# Varying a minibinder against a PadR family regulator

Our target is a DNA-binding PadR family transcriptional regulator from Micromonosporaceae.

Here is the target sequence: MAGSMVDGALVAVLDVLLDAWDRQAEVHGWEIMHRSRRSGPVVYRALDRLEEMGWITASWEALKAGEQRPRLRYYRIVAEKVDLARARTAGYHRPSPRLRPRFGT

And here is the starting minibinder: GMTPREIMEDLVQAFFNAGLNPDKTVQEAAIEKMSEYSLKELKEALKALREYLEETKGKIPRYLRIFLQIFADLLEEYIKMLE

The predicted pose of the binder on its target:
């Protein structure tokens, strides 16, 4: 029942996860923070709630031998929930993603 | 000067807000903030963060603990790069 309330952060997070799903990819929380333009606590609270609802799964990255970088936590929409996620995000307008303009294109 | 706890809190606050910068990844923004401190200060801050996580086991929301664990790992890797 807690997950039935309208939550702008939850919709923003789902939008990023759907884009990742369309690309057959998992996405880590830092990318979700960046693309949703929301603070870490807000994003991670939304991810925790989506996981509790059974709409996403999460896993710690398993680093390869010799790889020296932080383990990240990756998230993926549960396939059976994709249509529900699309319905929930209908009409949502994501902020324009910004990185430095590409050069040479 | 700033205590190790105060430095840790400053770094964590910057990490909390790193997603708000449209021009940098979260990692780039966090590393930029880390570069404001000496290697010694960063080591002390990491120790303080690890102690905080242990002291607060079971007492803070799970999502916040996960967030802070990820940041502690980033800070540790940055320190290793400087050594």
């Amino acid at each position: 029942m807690a997950g039935s309330m309208v939550d702008g952060a939850l919709v923003a997070v789902l939008d990023v996860l759907l884009d990742a799903w369309d690309r057959q990819a998992e996405v880590h929380g830092w990318e979700i923070m960046h693309r949703s333009r929301r603070s870490g606590p807000v994003v991670y609270r939304a991810l925790d709630r989506l996981e509790e609802m059974g709409w996403i799964t999460a896993s710690w990255e398993a680093l390869k031998a010799g790889e020296q970088r932080p383990r990240l936590r990756y998230y993926r929409i549960v396939a059976e929930k994709v249509d529900l996620a699309r319905a929930r995000t209908a009409g949502y307008h994501r902020p324009s993603p910004r990185l430095r303009p590409r050069f040479g294109t | 000067g700033m205590t190790p706890r105060e430095i840790m809190e400053d770094l964590v606050q910057a990490f909390f807000n790193a997603g708000l910068n449209p021009d940098k990844t979260v990692q780039e923004a966090a590393i930029e903030k880390m570069s404001e401190y000496s290697l010694k200060e960063l080591k002390e801050a990491l120790k303080a963060l690890r102690e905080y996580l242990e002291e607060t086991k079971g007492k803070i929301p799970r999502y916040l603990r996960i967030f802070l664990q990820i940041f502690a790992d980033l800070l540790e890797e940055y320190i290793k790069m400087l050594e």

Every structure and every effect on binding that follows is a computed prediction, presumably a reasonable guess, and none has been measured.

## D23E

Introduced into this binder, D23E is predicted to be a neutral change for binding. The binder's Asp23 sits in a loop and only grazes the target's Arg98. Glutamate carries the same charge on a longer arm, yet stays just as peripheral. Next door, the binder's Pro22 settles against target Arg37, with no evident benefit. The starting design remains the current lead.

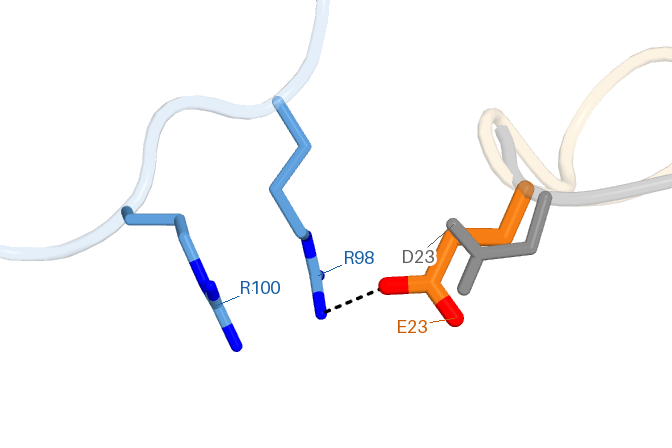
Here is D23E, with the old side chain in gray, the new one in orange, and target Arg98 and Arg100 in blue. Each close-up shows one of several predicted models, with close polar atoms joined by dashes; the discussion ignores those that don't recur across predictions.

## K24S

Adding K24S to the binder should leave binding about the same. Lys24, in the same binder loop, hydrogen-bonds to the target's His34 through its backbone, and serine does likewise. A backbone bond needs no particular side chain, which probably explains why lysine's length and charge can go unmissed. We keep Lys24.

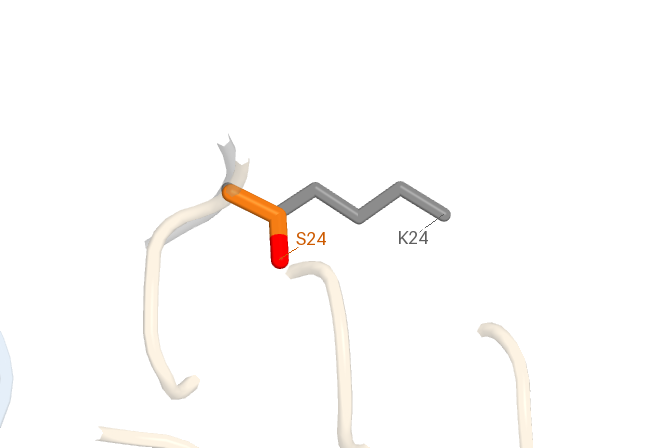
For K24S, the old binder is laid onto the new pose, with no target residue near enough to draw.

## E77W

Put simply, E77W is predicted to make this binder stick to the target far more tightly. Glu77, on the binder's helix 4, lies against a target loop at Gln68, Arg69 and Pro70. Tryptophan rests on just Arg69 and Pro70, so the gain probably comes from the kind of contact it makes. A broad aromatic ring suits both a proline ring and an arginine side chain, and it is easier to withdraw from water than a carboxylate. This variant becomes the current lead.

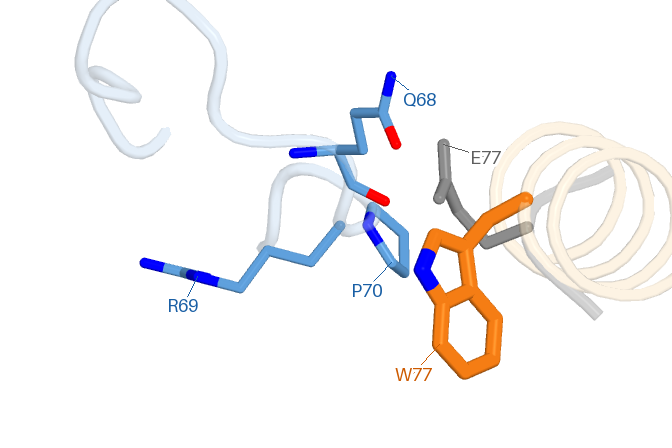
We see E77W beside the target's Gln68, Arg69 and Pro70.

## Y63E

Under Y63E, we expect the interface to become much weaker. Tyr63, also on binder helix 4, lies along a target helix, touching Pro41, Tyr44, Arg45 and Asp48. Glutamate gives up Pro41 and Arg45. It gains a salt bridge to target Arg73 and a hydrogen bond to target Tyr75, but also approaches the like charge of target Glu51.

The effects spread: binder Ile66 and Ile70 lose target Tyr44, and binder Trp77 loses target Arg69. Apparently the new polar bonds cannot repay the loss of the ring's packing. Tyr63 stays.

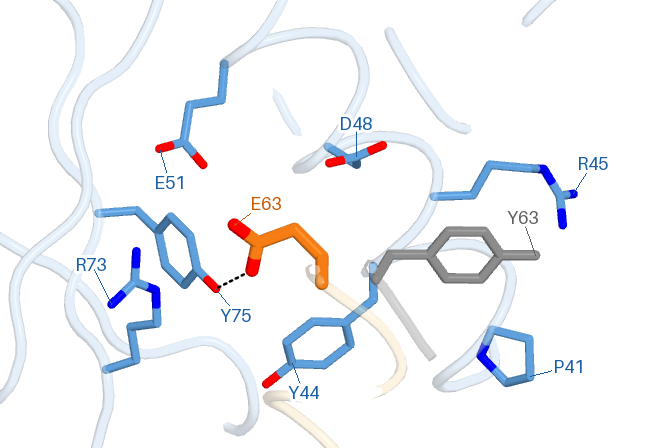
Y63E appears among target Pro41, Tyr44, Arg45, Asp48, Glu51, Arg73 and Tyr75.

## N17H

Relative to the current lead, N17H does little to alter the predicted association. Asn17, on binder helix 1, only brushes the target's Ser39, as does histidine. Contacts do appear elsewhere: binder Leu20 meets target Arg37, binder Asp73 meets target Pro70, and the backbone of binder Asn21 hydrogen-bonds to target His34. Notice that added contacts need not make a better design. The substitution is not carried forward.

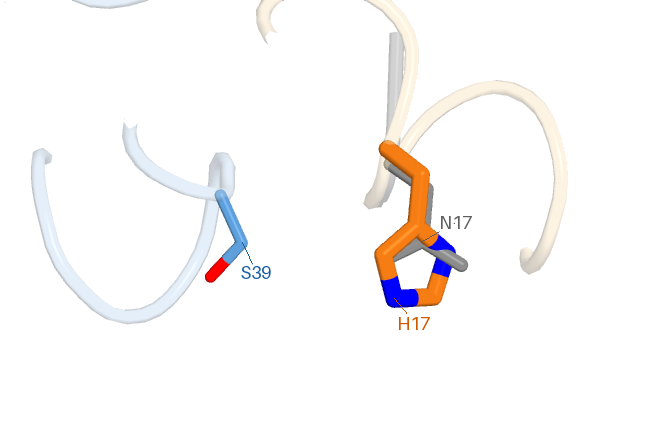
This is N17H next to the target's Ser39.

## F67W

In the prediction, F67W appears to impair binding severely. Phe67, on binder helix 4, nestles against the target's Met33, Gly40, Pro41 and Tyr44. Tryptophan keeps all of these but Met33. Meanwhile binder Phe16 picks up target Ser39, and binder Leu74 comes away from target Pro70. A reasonable inference is that this site fits a phenyl ring closely, and that a larger ring shifts the surrounding packing. We keep Phe67.

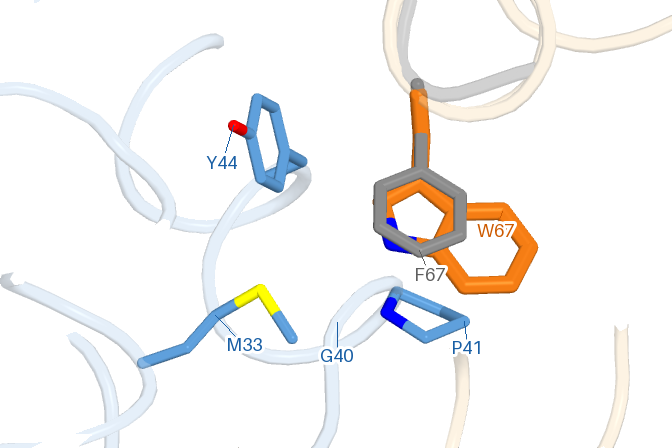
F67W is shown with target Met33, Gly40, Pro41 and Tyr44.

## P22W

Introduced into the current lead, P22W is a predicted setback for binding. The binder's loop residue Pro22 only skims target His34, Arg37 and Leu99. Tryptophan reaches out to lie against target Arg37, Pro95, Ser96 and Pro97. The backbones of binder Gly19 and Leu20 also gain hydrogen bonds to that arginine, and Leu20 leans against it.

These added contacts don't explain the result. Perhaps accommodating so large a ring strains the loop. The current lead is unchanged.

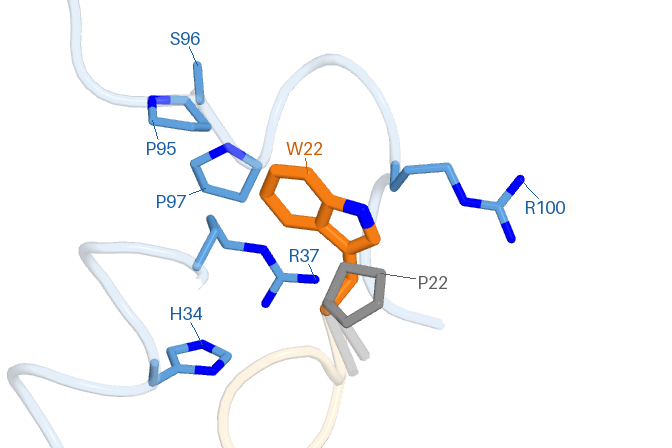
Around P22W we see target His34, Arg37, Pro95, Ser96, Pro97 and Arg100.

## Y63F

Adding Y63F should make binding essentially no different. Phenylalanine is tyrosine without the hydroxyl, and from binder helix 4 it touches the same target residues: Pro41, Tyr44, Arg45 and Asp48. Set beside the glutamate variant, this suggests that the aromatic ring does the work at position 63 and the hydroxyl is dispensable. With nothing gained, we stay with tyrosine.

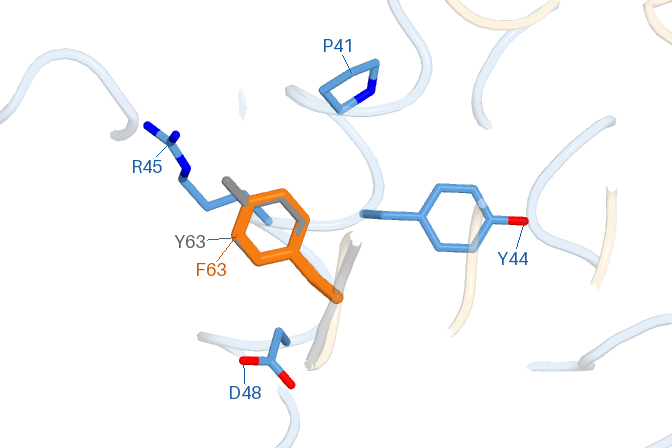
Here Y63F faces the target's Pro41, Tyr44, Arg45 and Asp48.

## G19M

Put simply, G19M is expected to make the binder hold the target far less tightly. Gly19, on binder helix 1, makes only glancing contact with target Met33, His34, Arg37 and Arg38. With methionine there, the binder cannot be placed reliably on the target, so we have no new contacts to interpret. The likely lesson is that glycine permits a close approach, leaving no room for a long side chain. Gly19 stays.

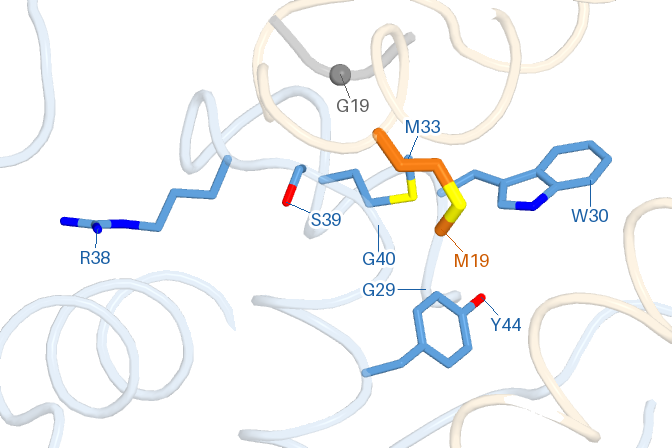
The G19M variant is laid onto the earlier design's pose, beside target Gly29, Trp30, Met33, Arg38, Ser39, Gly40 and Tyr44.

## L20T

Under L20T, the modelled interface becomes weaker. Leu20, the next residue on binder helix 1, leans on the target's Arg38. So does threonine, and the contacts alone don't account for the difference. Leucine may cover the nonpolar stretch of the arginine side chain better, and threonine, which branches close to the backbone, is generally less comfortable in a helix. We retain leucine.

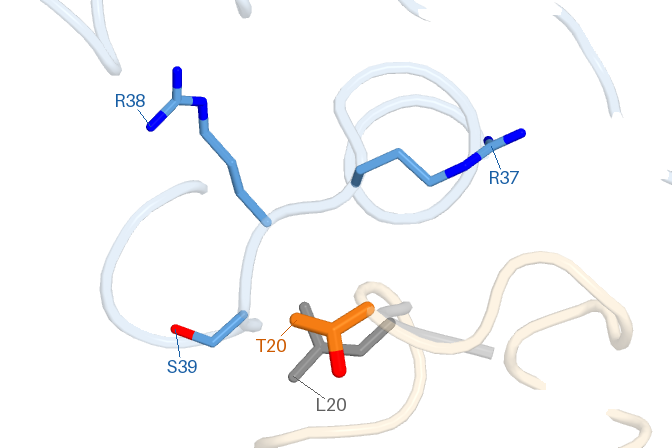
L20T is drawn with the target's Arg37, Arg38 and Ser39.

## F16A

Relative to the current lead, F16A strengthens the predicted association. Phe16, on binder helix 1, makes a backbone-to-backbone hydrogen bond with target Gly40 and rests against target Pro41. Alanine preserves both with just a methyl group for a side chain. Elsewhere, binder Phe67 loses touch with target Met33, so that contact seems dispensable.

No new contact explains the gain, though the ring may have been crowding a spot where the backbones meet. F16A joins E77W in the current lead.

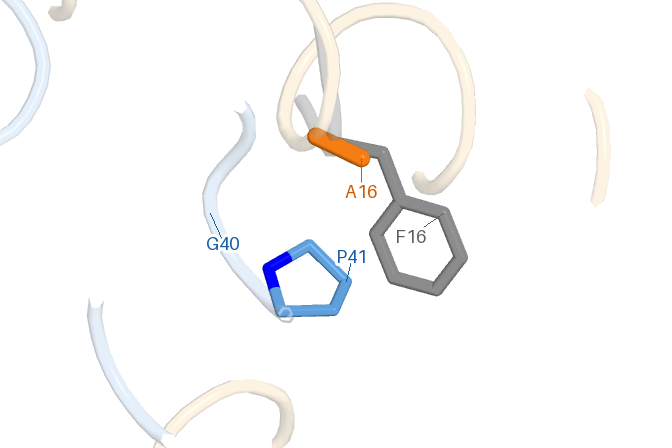
We look at F16A beside target Gly40 and Pro41.

## F67T

F67T appears to impair predicted binding greatly. In the current lead, Phe67 reaches from helix 4 to the target's Gly40, Pro41 and Tyr44. Threonine, shorter and more polar, reaches only Tyr44 and probably leaves a gap. We have now seen both a larger and a smaller side chain fare badly here, which points to a site matched to phenylalanine in size and shape. Phe67 stays.

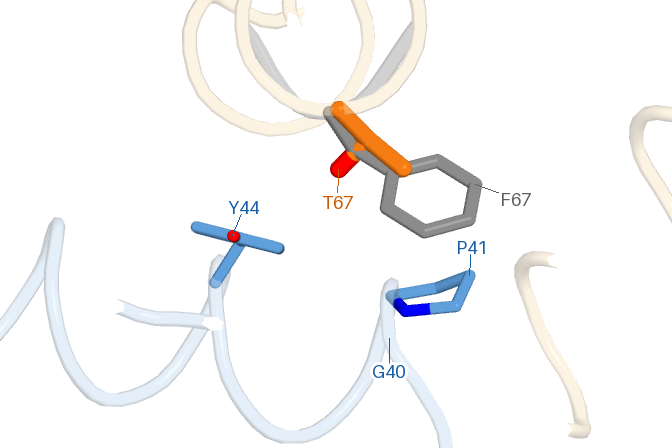
This view shows F67T with target Gly40, Pro41 and Tyr44.

## D23K

Introduced into this binder, D23K is computed to be neutral for binding. The binder's loop residue Asp23 is at the fringe of target Arg98 and Leu99. Lysine makes no consistent contact with the target, and binder Pro22 loses its contact with Arg98 as well. Since neither lengthening the acid nor reversing its charge matters much, position 23 probably contributes little. The current lead keeps aspartate.

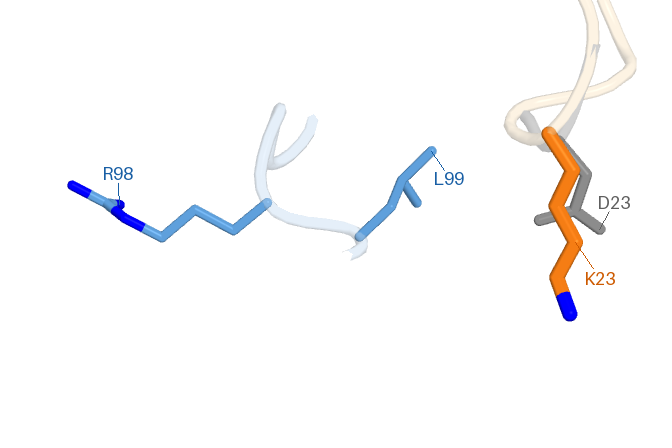
D23K appears with the target's Arg98 and Leu99.

## I70S

Adding I70S to the binder should make binding tighter. Ile70, on binder helix 4, sits among the target's aromatic Trp30, Tyr44 and Trp60. Serine lets go of Tyr44, still touches Trp60, and forms a hydrogen bond with Trp30. Nearby, binder Gln69 comes into contact with target Trp60, and binder Asp73 with target Arg71.

Remember that tryptophan, though largely nonpolar, has a ring NH that can bond to a hydroxyl. Serine plausibly takes advantage of this, while its small size lets its neighbours settle onto the target. I70S enters the current lead alongside F16A+E77W.

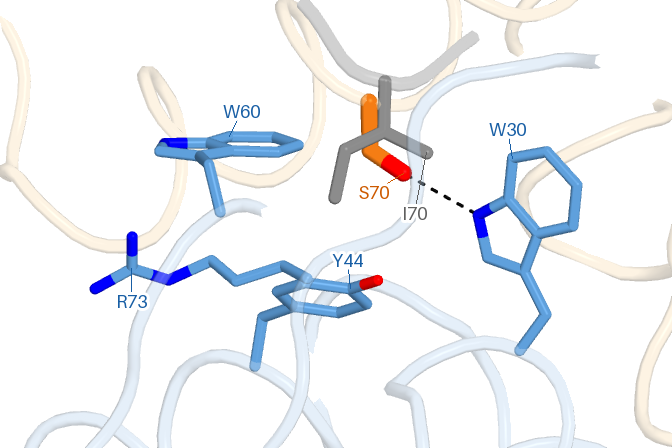
Around I70S are the target's Trp30, Tyr44, Trp60 and Arg73.

## P22V

Put simply, with P22V we expect the binder to stick much as before. In the current lead, the loop residue Pro22 rests against target Arg98, and valine does the same. So proline's rigid ring does not seem essential. Taken with the tryptophan variant, this suggests that the position accepts a compact nonpolar residue more readily than a bulky one. We keep proline.

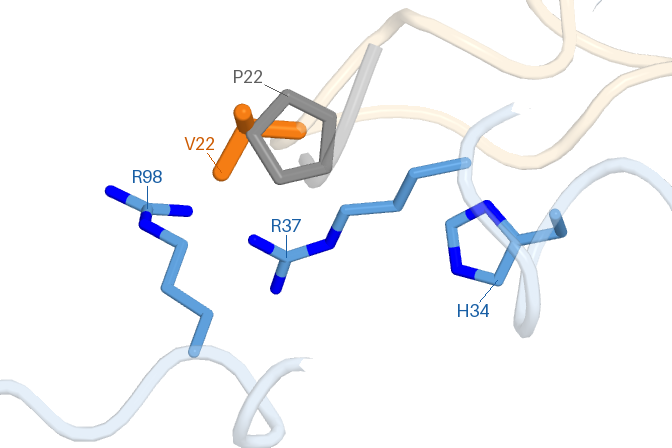
P22V is shown near target His34, Arg37 and Arg98.

## D73E

Under D73E, the interface is predicted to become neither stronger nor weaker. Asp73, on binder helix 4, lies against the target's Arg71 and forms a salt bridge with it. Glutamate preserves both interactions, although binder Ser70 slips away from target Trp60. Arginine is long and flexible, so it can presumably meet an acid of either length. Asp73 remains.

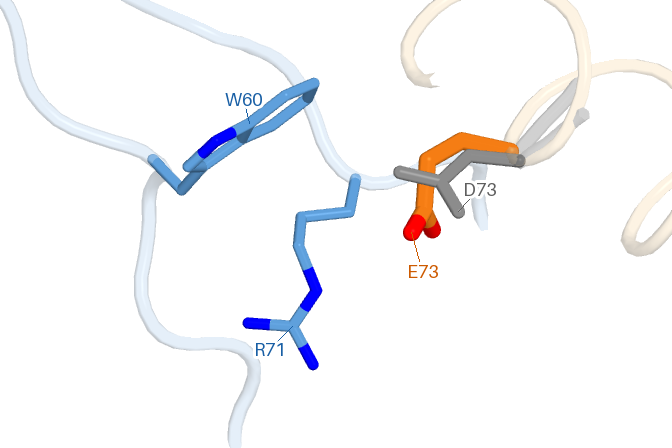
Here is D73E with the target's Trp60 and Arg71.

## Y63R

Relative to the current lead, Y63R weakens the computed association. On binder helix 4, tyrosine spans target Pro41, Tyr44, Arg45 and Asp48. Arginine keeps only Arg45 and Asp48, and brings its positive charge close to that of Arg45. Binder Asp23 also loses a salt bridge to target Arg98, though the earlier variants suggest that matters little.

Either charge at position 63 thus fares worse, while phenylalanine holds its own. The missing aromatic ring is the likeliest common cause, and Tyr63 stays.

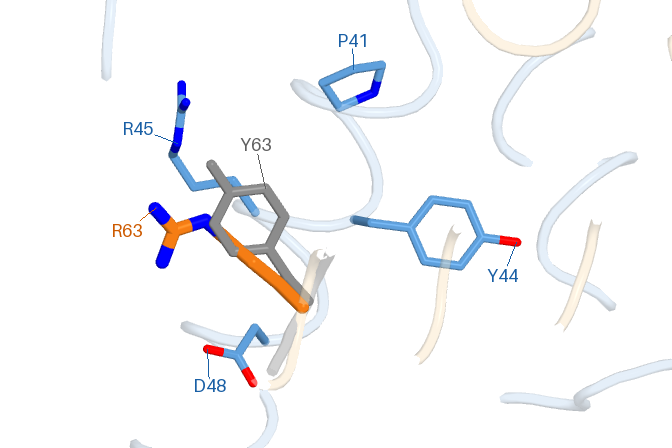
We see Y63R alongside target Pro41, Tyr44, Arg45 and Asp48.

## F16A+I70S+E77W

The best design overall carries F16A+I70S+E77W. It is predicted to bind far better than the starting design, and its interface is modelled with confidence.

Here is its sequence: GMTPREIMEDLVQAFANAGLNPDKTVQEAAIEKMSEYSLKELKEALKALREYLEETKGKIPRYLRIFLQSFADLLEWYIKMLE

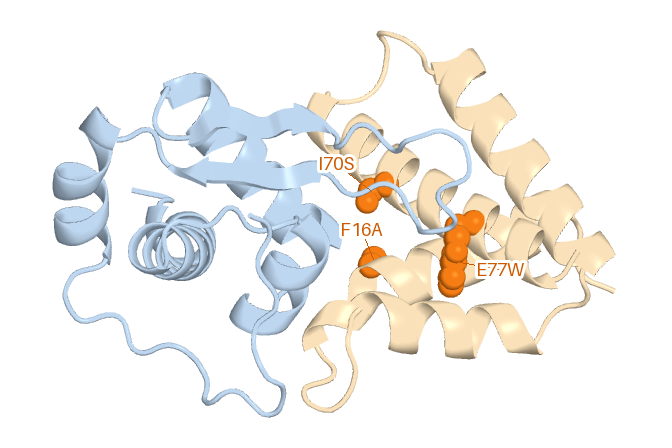
The whole complex shows the target in pale blue and the binder in pale orange, with the side chains of F16A+I70S+E77W as orange spheres.

So what does this target want from a binder? On binder helix 4, the predictions favor aromatic rings in particular places: tyrosine or phenylalanine at 63 and phenylalanine at 67, both against target Pro41 and Tyr44. They also favor tryptophan at 77, which covers target Arg69 and Pro70 and, in the final design, hydrogen-bonds to the backbone of target Gln68. Between these rings, serine is preferred to isoleucine at binder position 70, where it bonds to target Trp30, and either acid at 73 can pair with target Arg71.

On binder helix 1, the predictions favor small residues where the chains come close, alanine at 16 and glycine at 19, followed by leucine at 20 against target Arg38. The binder's Phe15, Val26, Gln27 and Leu74 gather around target Trp30, and its Arg62 forms salt bridges with target Asp48 and Glu51, but no variant tests those positions. Binder positions 17, 23 and 24 tolerate the substitutions we have seen.

What the predictions advise against in the binder is a charged residue at 63, a much larger or smaller side chain at 67, threonine at 20, and bulk at 16, 19 or 22.